# Interface swaps in a minibinder against an RCK N-terminal domain-containing protein

The binder covers a largely helical surface on an RCK N-terminal domain-containing protein from a Bacillota bacterium. Phenylalanine, leucine and isoleucine side chains form a hydrophobic patch there, bordered by asparagines, threonines and charged residues.

Target sequence: MAIRNKILIIGAGRLGSIIADRASSRGENVIVLDEKDSSFRKLDEAFTGFKVTGDATDITLLKQDCYIDSVEEVVIVTGNDNTNLFLAHLCAIIFKIPKVYVRFDDPDKDILINGVPNVKAVYPSDLSANKFFQIEAEGNK

The starting design is a 67-residue minibinder that meets this surface mainly through its second and third helices.

Starting sequence: MKKEQLRIFKKVQEKRIKDEIKKHGIGEDDEKFISAILSILDELKNPKDVEEFTDAVIKFIRRKKRQ

Folding the sequences together gives this model.
Amino acid sequence: MAIRNKILIIGAGRLGSIIADRASSRGENVIVLDEKDSSFRKLDEAFTGFKVTGDATDITLLKQDCYIDSVEEVVIVTGNDNTNLFLAHLCAIIFKIPKVYVRFDDPDKDILINGVPNVKAVYPSDLSANKFFQIEAEGNK
Amino acid sequence: MKKEQLRIFKKVQEKRIKDEIKKHGIGEDDEKFISAILSILDELKNPKDVEEFTDAVIKFIRRKKRQ
């Protein structure tokens, strides 16, 4: 019997909803948090996790509605790099979440997480650019 | 903004954070978190980043007092 991972996803934009759907389809115990209830419309009908509407800087909401004290993995994917930077440090240092993944649109933000080794950043623009050049190279054959 | 103006702006934002910590007691018992927050603030290179990061910090501190 596989142990279900409790994962909190902060941000239900396009990236966050895709991650939430895939984590749910893998059988993860998913909680997704966004400021706007309407953002959850992006989730697949097959999504089986919990949806929480509110502000990610609200410690009461994080503890009571997101159960952050028992979260094993957090994915921070709001549309604001500076909010994400703050949340990454909050999750790593105060809540001591073992695995913290954070989105930065600006890769220059990478040096700002050097002090928190359990935080790993993802750079969607860089990844997309790499894929473009892979496709371009294949088409030149 | 000139580098001196940015430095002054950072000092104003740092004071805002420290004043909120005193008022609301974010936690004398997590010096690592406070030190990390202030270190990040010092490393930010433009006023938009400084302001947005500070706003997230202040929101968190203020909401903690509701407990």

All structures and binding outcomes here are computed, and none comes from an experiment. Swaps are always in the binder, and each mutant is compared with its parent, the best design up to that point.

## The hydrophobic patch and its acidic edge

Phe33Leu, Ala36Ile and Ile40Phe together make the design far less likely to bind, by the model. In helix 2 of the parent, Phe33 rests against target Phe86, His89, Leu90, Ile93 and Ile94, Ala36 grazes target His89 and Ile93, and Ile40 meets target Leu85 and His89. The mutant cannot be placed reliably, so its contacts are unknown. Larger side chains at binder positions 36 and 40 may crowd the helix against the target.

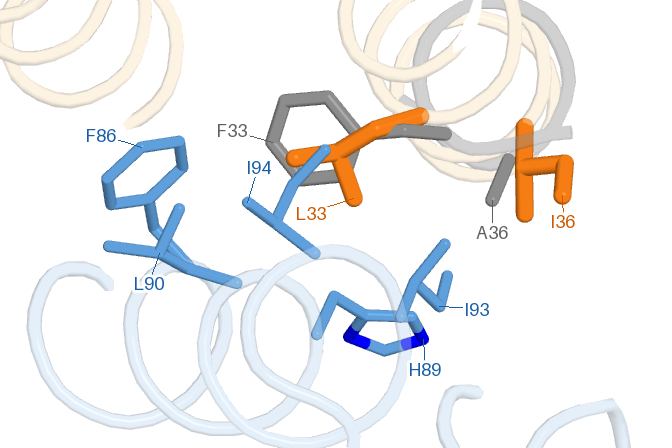
Phe33Leu and Ala36Ile laid onto the parent's pose near target Phe86, His89 and Ile93, with old side chains gray, new ones orange and target residues blue. In every panel, a dashed line is a polar contact in that particular model; the text follows the consensus of the predictions, so the two can differ.

With Phe60Tyr and Arg63Lys in helix 3, predicted binding is much less likely. The parent's Phe60 lies against target Thr57, Ile59, Phe86 and Leu90, while its Arg63 touches target Asp58 and forms a salt bridge with target Asp55. No dependable arrangement emerges for the mutant. A hydroxyl may be costly to bury among these mostly nonpolar neighbours, and lysine keeps arginine's charge without its broad hydrogen-bonding group.

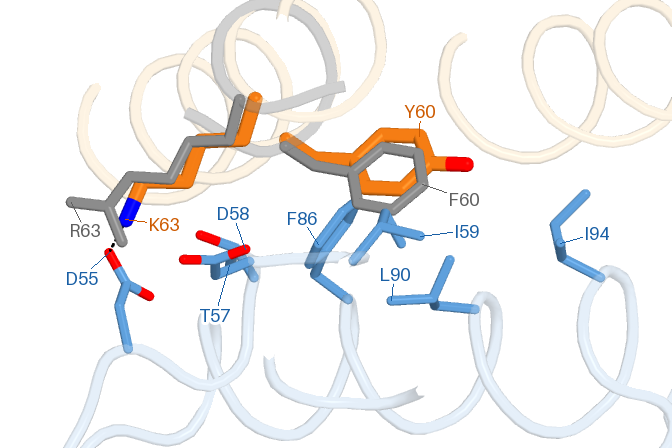
Phe60Tyr and Arg63Lys with target Asp55, Asp58, Ile59, Phe86 and Leu90.

The model also rates Phe33Tyr with Arg63Gln as far less likely to bind, and leaves the mutant's position uncertain. The first swap adds a polar group to a ring that lay on the hydrophobic patch, and the second removes the charge that paired with target Asp55. Either could account for the loss.

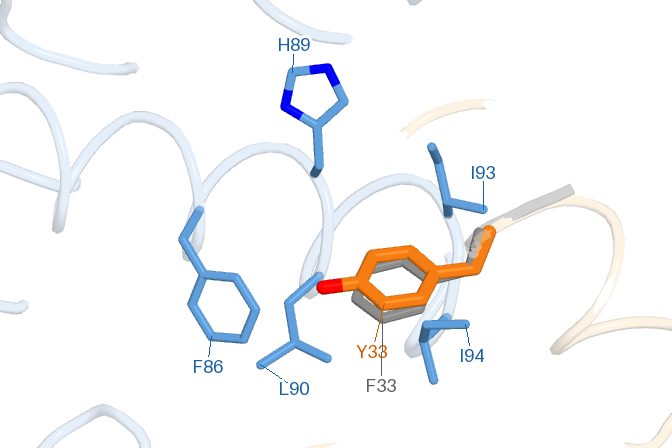
Phe33Tyr with target Phe86, His89, Leu90, Ile93 and Ile94.

## The polar rim and neighbouring helix contacts

Asp49Gln and Lys59Gln, both in helix 3, sharply lower the predicted chance of binding. In the parent, Asp49 hydrogen-bonds to target Asn82 and pairs with target Lys109, and Lys59 pairs with target Asp55. Neutral glutamine can form neither salt bridge, which may be why the mutant finds no well-defined position.

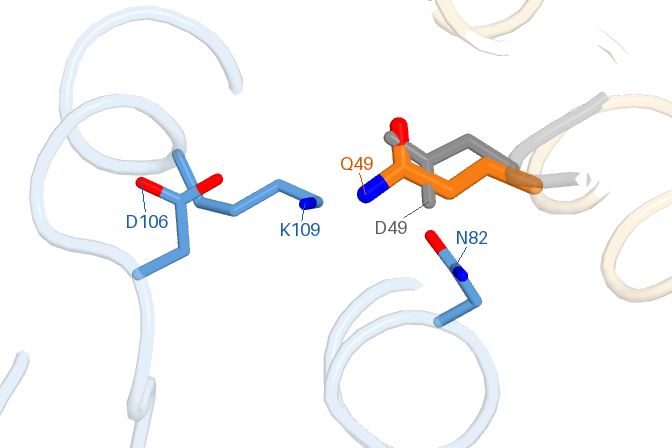
Asp49Gln laid onto the parent's pose beside target Asn82, Asp106 and Lys109.

A mutant carrying Asp30Phe, Phe33Tyr and Glu52Gln is far less likely to bind in the model. Binder Phe30 rests on target Ile94, which the aspartate only brushed. Binder Tyr33 gains a hydrogen bond to the backbone of target Ile93 but gives up target Phe86, His89 and Leu90. Binder Gln52 keeps its bond to target Asn82 and loses the one to Asn80. With binder Ile37 also leaving target Phe86, poorer coverage of the patch is a plausible cause.

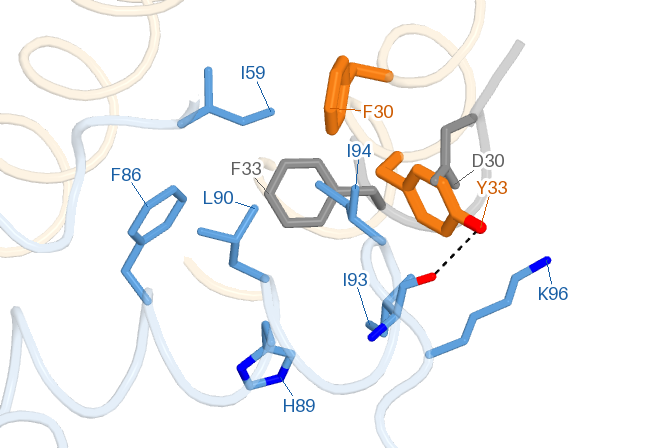
Phe33Tyr and Asp30Phe with target Phe86, His89, Ile93 and Ile94.

Combining Asp49Ala, Glu52His and Lys59Tyr makes modelled binding much less likely. The swaps replace side chains that hydrogen-bond to target Asn80 and Asn82 and pair with target Lys109 and Asp55. The resulting complex is too uncertain to read, but these polar contacts may help hold helix 3 in register.

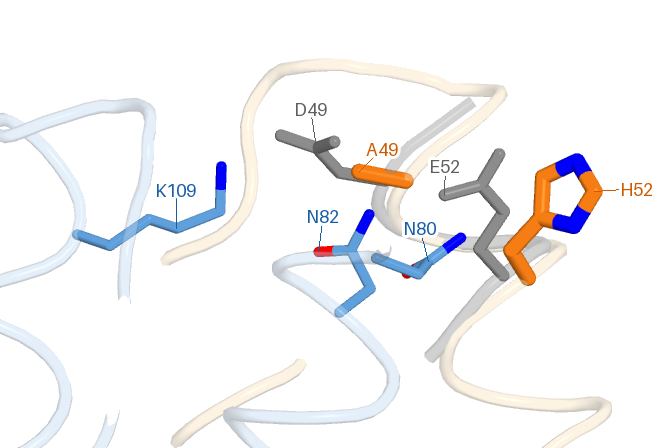
Glu52His and Asp49Ala laid onto the parent's pose near target Asn80, Asn82 and Lys109.

## Helices 2 and 3 around target Phe86 and Ile94

Asp30Ser with Ala56Ile gives a design that is more likely to bind, by the model. Binder Ser30, like the aspartate, only skims target Ile94. On helix 3, binder Ala56 reached only target Phe86, whereas Ile56 also meets target Asn82 and Thr83. The branched side chain probably fills space that alanine left open, although removing the charge at position 30 could contribute. Both swaps pass into the new parent.

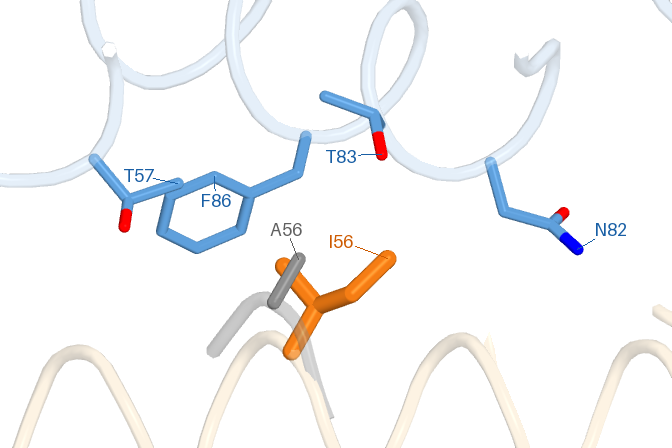
Ala56Ile with target Thr57, Asn82, Thr83 and Phe86.

The predicted chance of binding falls steeply with Glu52Lys, Phe60Ile and Gln67Asn, and no reliable complex results. Lysine reverses the charge beside target Asn80 and Asn82, and isoleucine replaces the ring lying on target Ile59, Phe86 and Leu90. At the binder's end, asparagine may be too short to keep the hydrogen bonds that Gln67 makes to target Asp58 and Thr60.

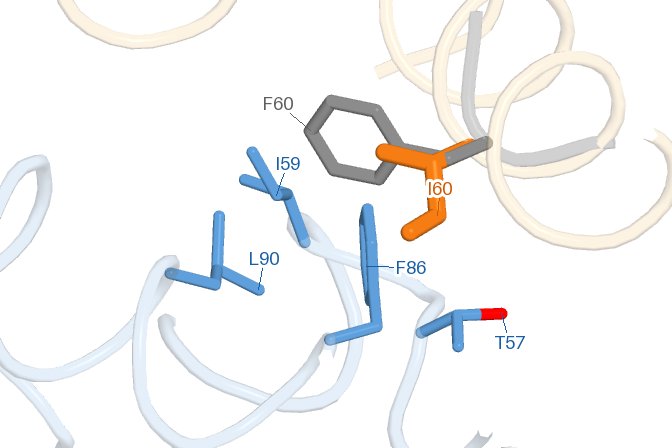
Phe60Ile laid onto the parent's pose among target Thr57, Ile59, Phe86 and Leu90.

Ser30Tyr, Phe33Leu and Ile40Thr, all in helix 2, raise the modelled likelihood of binding. Binder Tyr30 spans target Ile59 and Ile94, where serine made little contact. Binder Leu33 loses target Phe86 but keeps the phenylalanine's other partners. Binder Thr40 still lies against target Leu85 and His89, and its hydroxyl adds a hydrogen bond to the histidine. Nearby, binder Ile37 gains target His89 and binder Leu44 gains target Leu112.

This mutant becomes the parent. Since Leu33 is tolerated here, the earlier loss involving it more probably reflects the accompanying Ala36Ile and Ile40Phe.

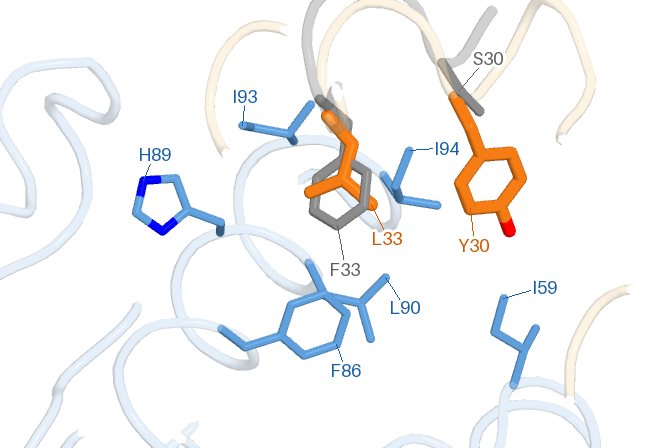
Phe33Leu and Ser30Tyr with target Ile59, Phe86, Leu90 and Ile94.

After Tyr30Val, Ile56Ser and Lys64Met, the design is computed to be far less likely to bind. Binder Val30 loses target Ile59 and scarcely reaches Ile94, binder Ser56 retains only target Phe86, and binder Met64 grazes target Ile59 where lysine lay against it. A new salt bridge from binder Asp29 to target Lys96 apparently cannot offset the thinner packing.

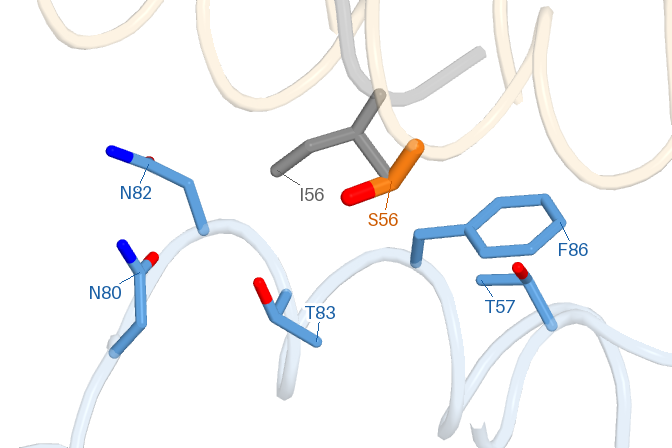
Ile56Ser with target Asn82, Thr83 and Phe86.

Tyr30Phe and Ala36Arg leave the predicted likelihood of binding about unchanged, and the parent is kept. Binder Phe30 holds both target Ile59 and Ile94, suggesting that the ring matters more than the hydroxyl. Binder Arg36 reaches target Ile93 and Gly115, where alanine made only glancing contact with the surface, while binder Lys64 loses target Ile59.

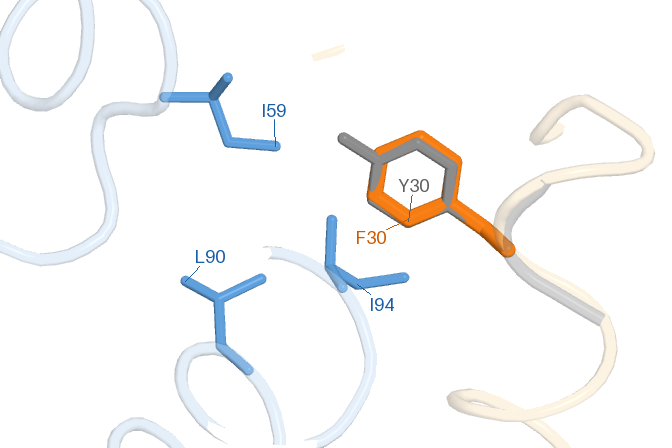
Tyr30Phe with target Ile59, Leu90 and Ile94.

## The rim near target Asn82

By the model, Tyr30Met, Glu52His and Lys59Met leave the design much less likely to bind. Binder Met30 loses target Ile59 and only brushes Ile94. Binder His52 bonds to target Asn82 but not Asn80, and binder Met59 has no lasting contact to replace the salt bridge with target Asp55. Hydrophobic and polar contacts go together, so their effects cannot be separated.

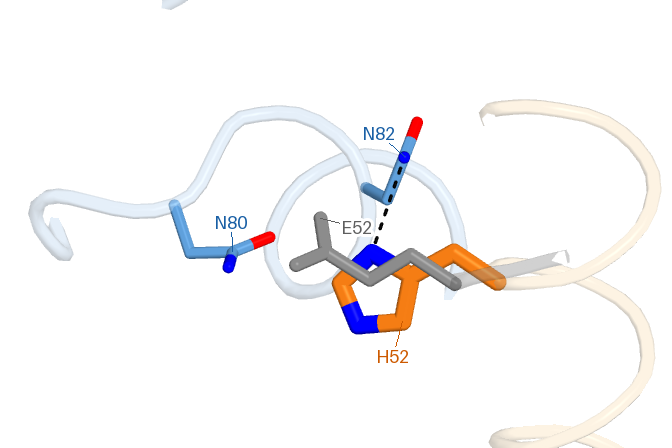
Glu52His with target Asn80 and Asn82.

Leu44Tyr with Asp49His makes predicted binding less likely. In the loop before helix 3, binder Tyr44 keeps leucine's contact with target Leu112, adds target Leu85 and hydrogen-bonds to target Asn82. Binder His49, however, loses the aspartate's hydrogen bond to target Asn82 and its salt bridge with target Lys109. These losses may outweigh the tyrosine's gains.

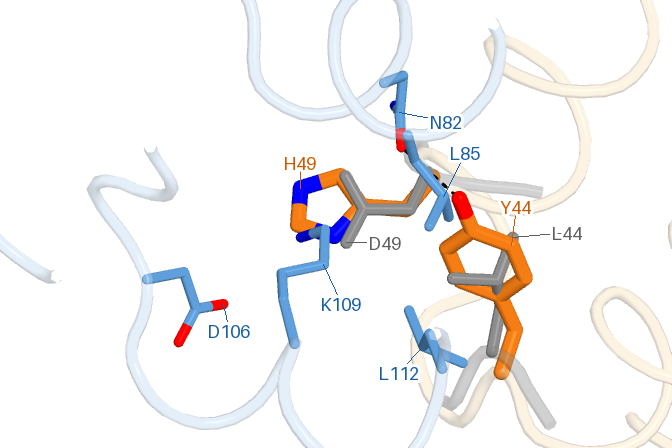
Leu44Tyr and Asp49His with target Asn82, Leu85, Lys109 and Leu112.

## Aromatic side chains facing target Phe86

Leu33Phe and Phe53Tyr yield a mutant that the model finds about as likely to bind as the parent, which stays in place. Binder Phe33 regains target Phe86, and binder Tyr53 keeps the phenylalanine's contacts with target Asn82, Leu85 and Phe86. Any gain may be cancelled elsewhere, as binder Ile37 leaves target His89, binder Thr40 loses its hydrogen bond, and binder Leu44 leaves target Leu112.

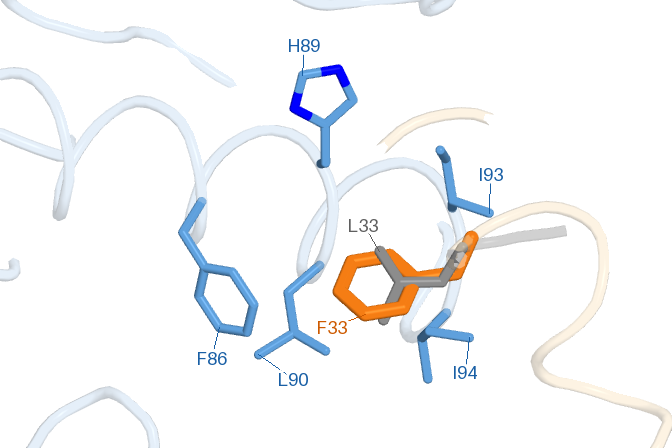
Leu33Phe with target Phe86, His89, Leu90, Ile93 and Ile94.

Ile17Val, Tyr30Asp and Leu33Phe reduce the computed chance of binding. Binder position 17, in helix 1, has no persistent target contact with either side chain. Binder Phe33 again reaches target Phe86, but binder Asp30 loses target Ile59 and hardly meets Ile94. Trading an aromatic ring for a short, charged group beside these isoleucines is the likeliest explanation.

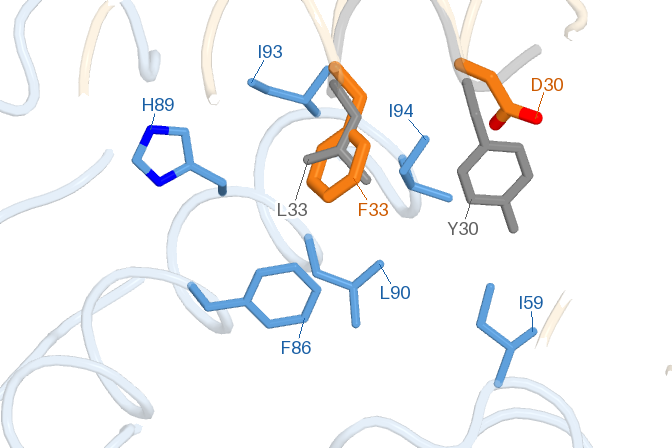
Leu33Phe and Tyr30Asp with target Ile59, Phe86 and Ile94.

With Glu52Gln and Phe53Tyr, modelled binding is about as likely as before, and neither swap is retained. Binder Gln52 bonds to target Asn82 but no longer to Asn80, while binder Tyr53 keeps the same partners. Binder Ile37 loses target Phe86 and His89, and binder Thr40 loses its hydrogen bond. The contacts do not explain why these losses cost so little.

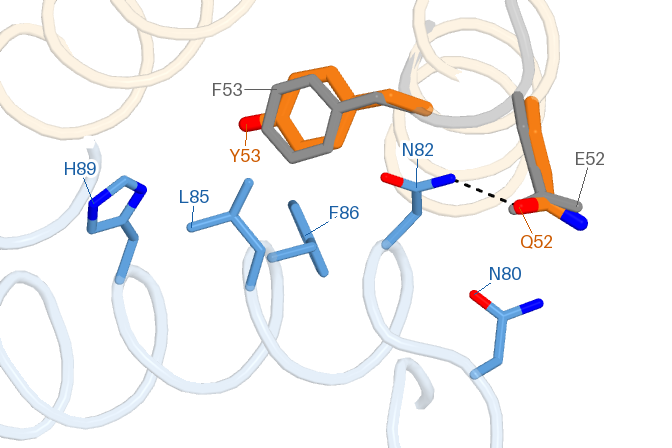
Phe53Tyr and Glu52Gln with target Asn80, Asn82, Leu85 and Phe86.

## The whole interface

The best design carries Asp30Tyr, Phe33Leu, Ile40Thr and Ala56Ile relative to the start. By the model, it is far more likely to bind than the starting design, and its interface is predicted with confidence.

Final sequence: MKKEQLRIFKKVQEKRIKDEIKKHGIGEDYEKLISAILSTLDELKNPKDVEEFTDIVIKFIRRKKRQ

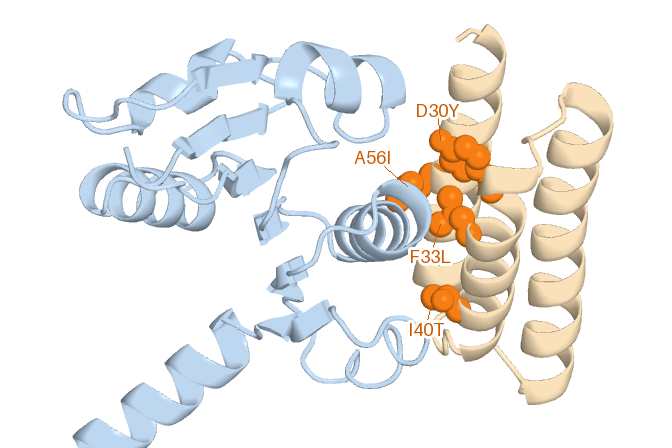
The final complex, with the target pale blue, the binder pale orange and side chains that differ from the start as orange spheres.

Because every mutant combines swaps, preferences at single positions remain inferences. The predictions favor broad coverage of the hydrophobic patch. On binder helix 2, this means an aromatic ring at position 30 across target Ile59 and Ile94, leucine or phenylalanine at 33, and a compact side chain such as threonine at 40 beside target His89. On helix 3, it means an aromatic ring at 53, isoleucine at 56 and phenylalanine at 60, all gathered around target Phe86.

At the rim, the predictions favor complementary charges, with binder Asp49 facing target Lys109, and binder Lys59 and Arg63 facing the target's acidic edge around Asp55. Binder position 52 suits glutamate, and can tolerate glutamine, as a partner for target Asn82. The binder changes to avoid are those seen only in mutants predicted to fare worse, notably tyrosine at 33, phenylalanine at 40, histidine or lysine at 52, serine at 56, replacement of Phe60, and loss of the charges at 49, 59 or 63.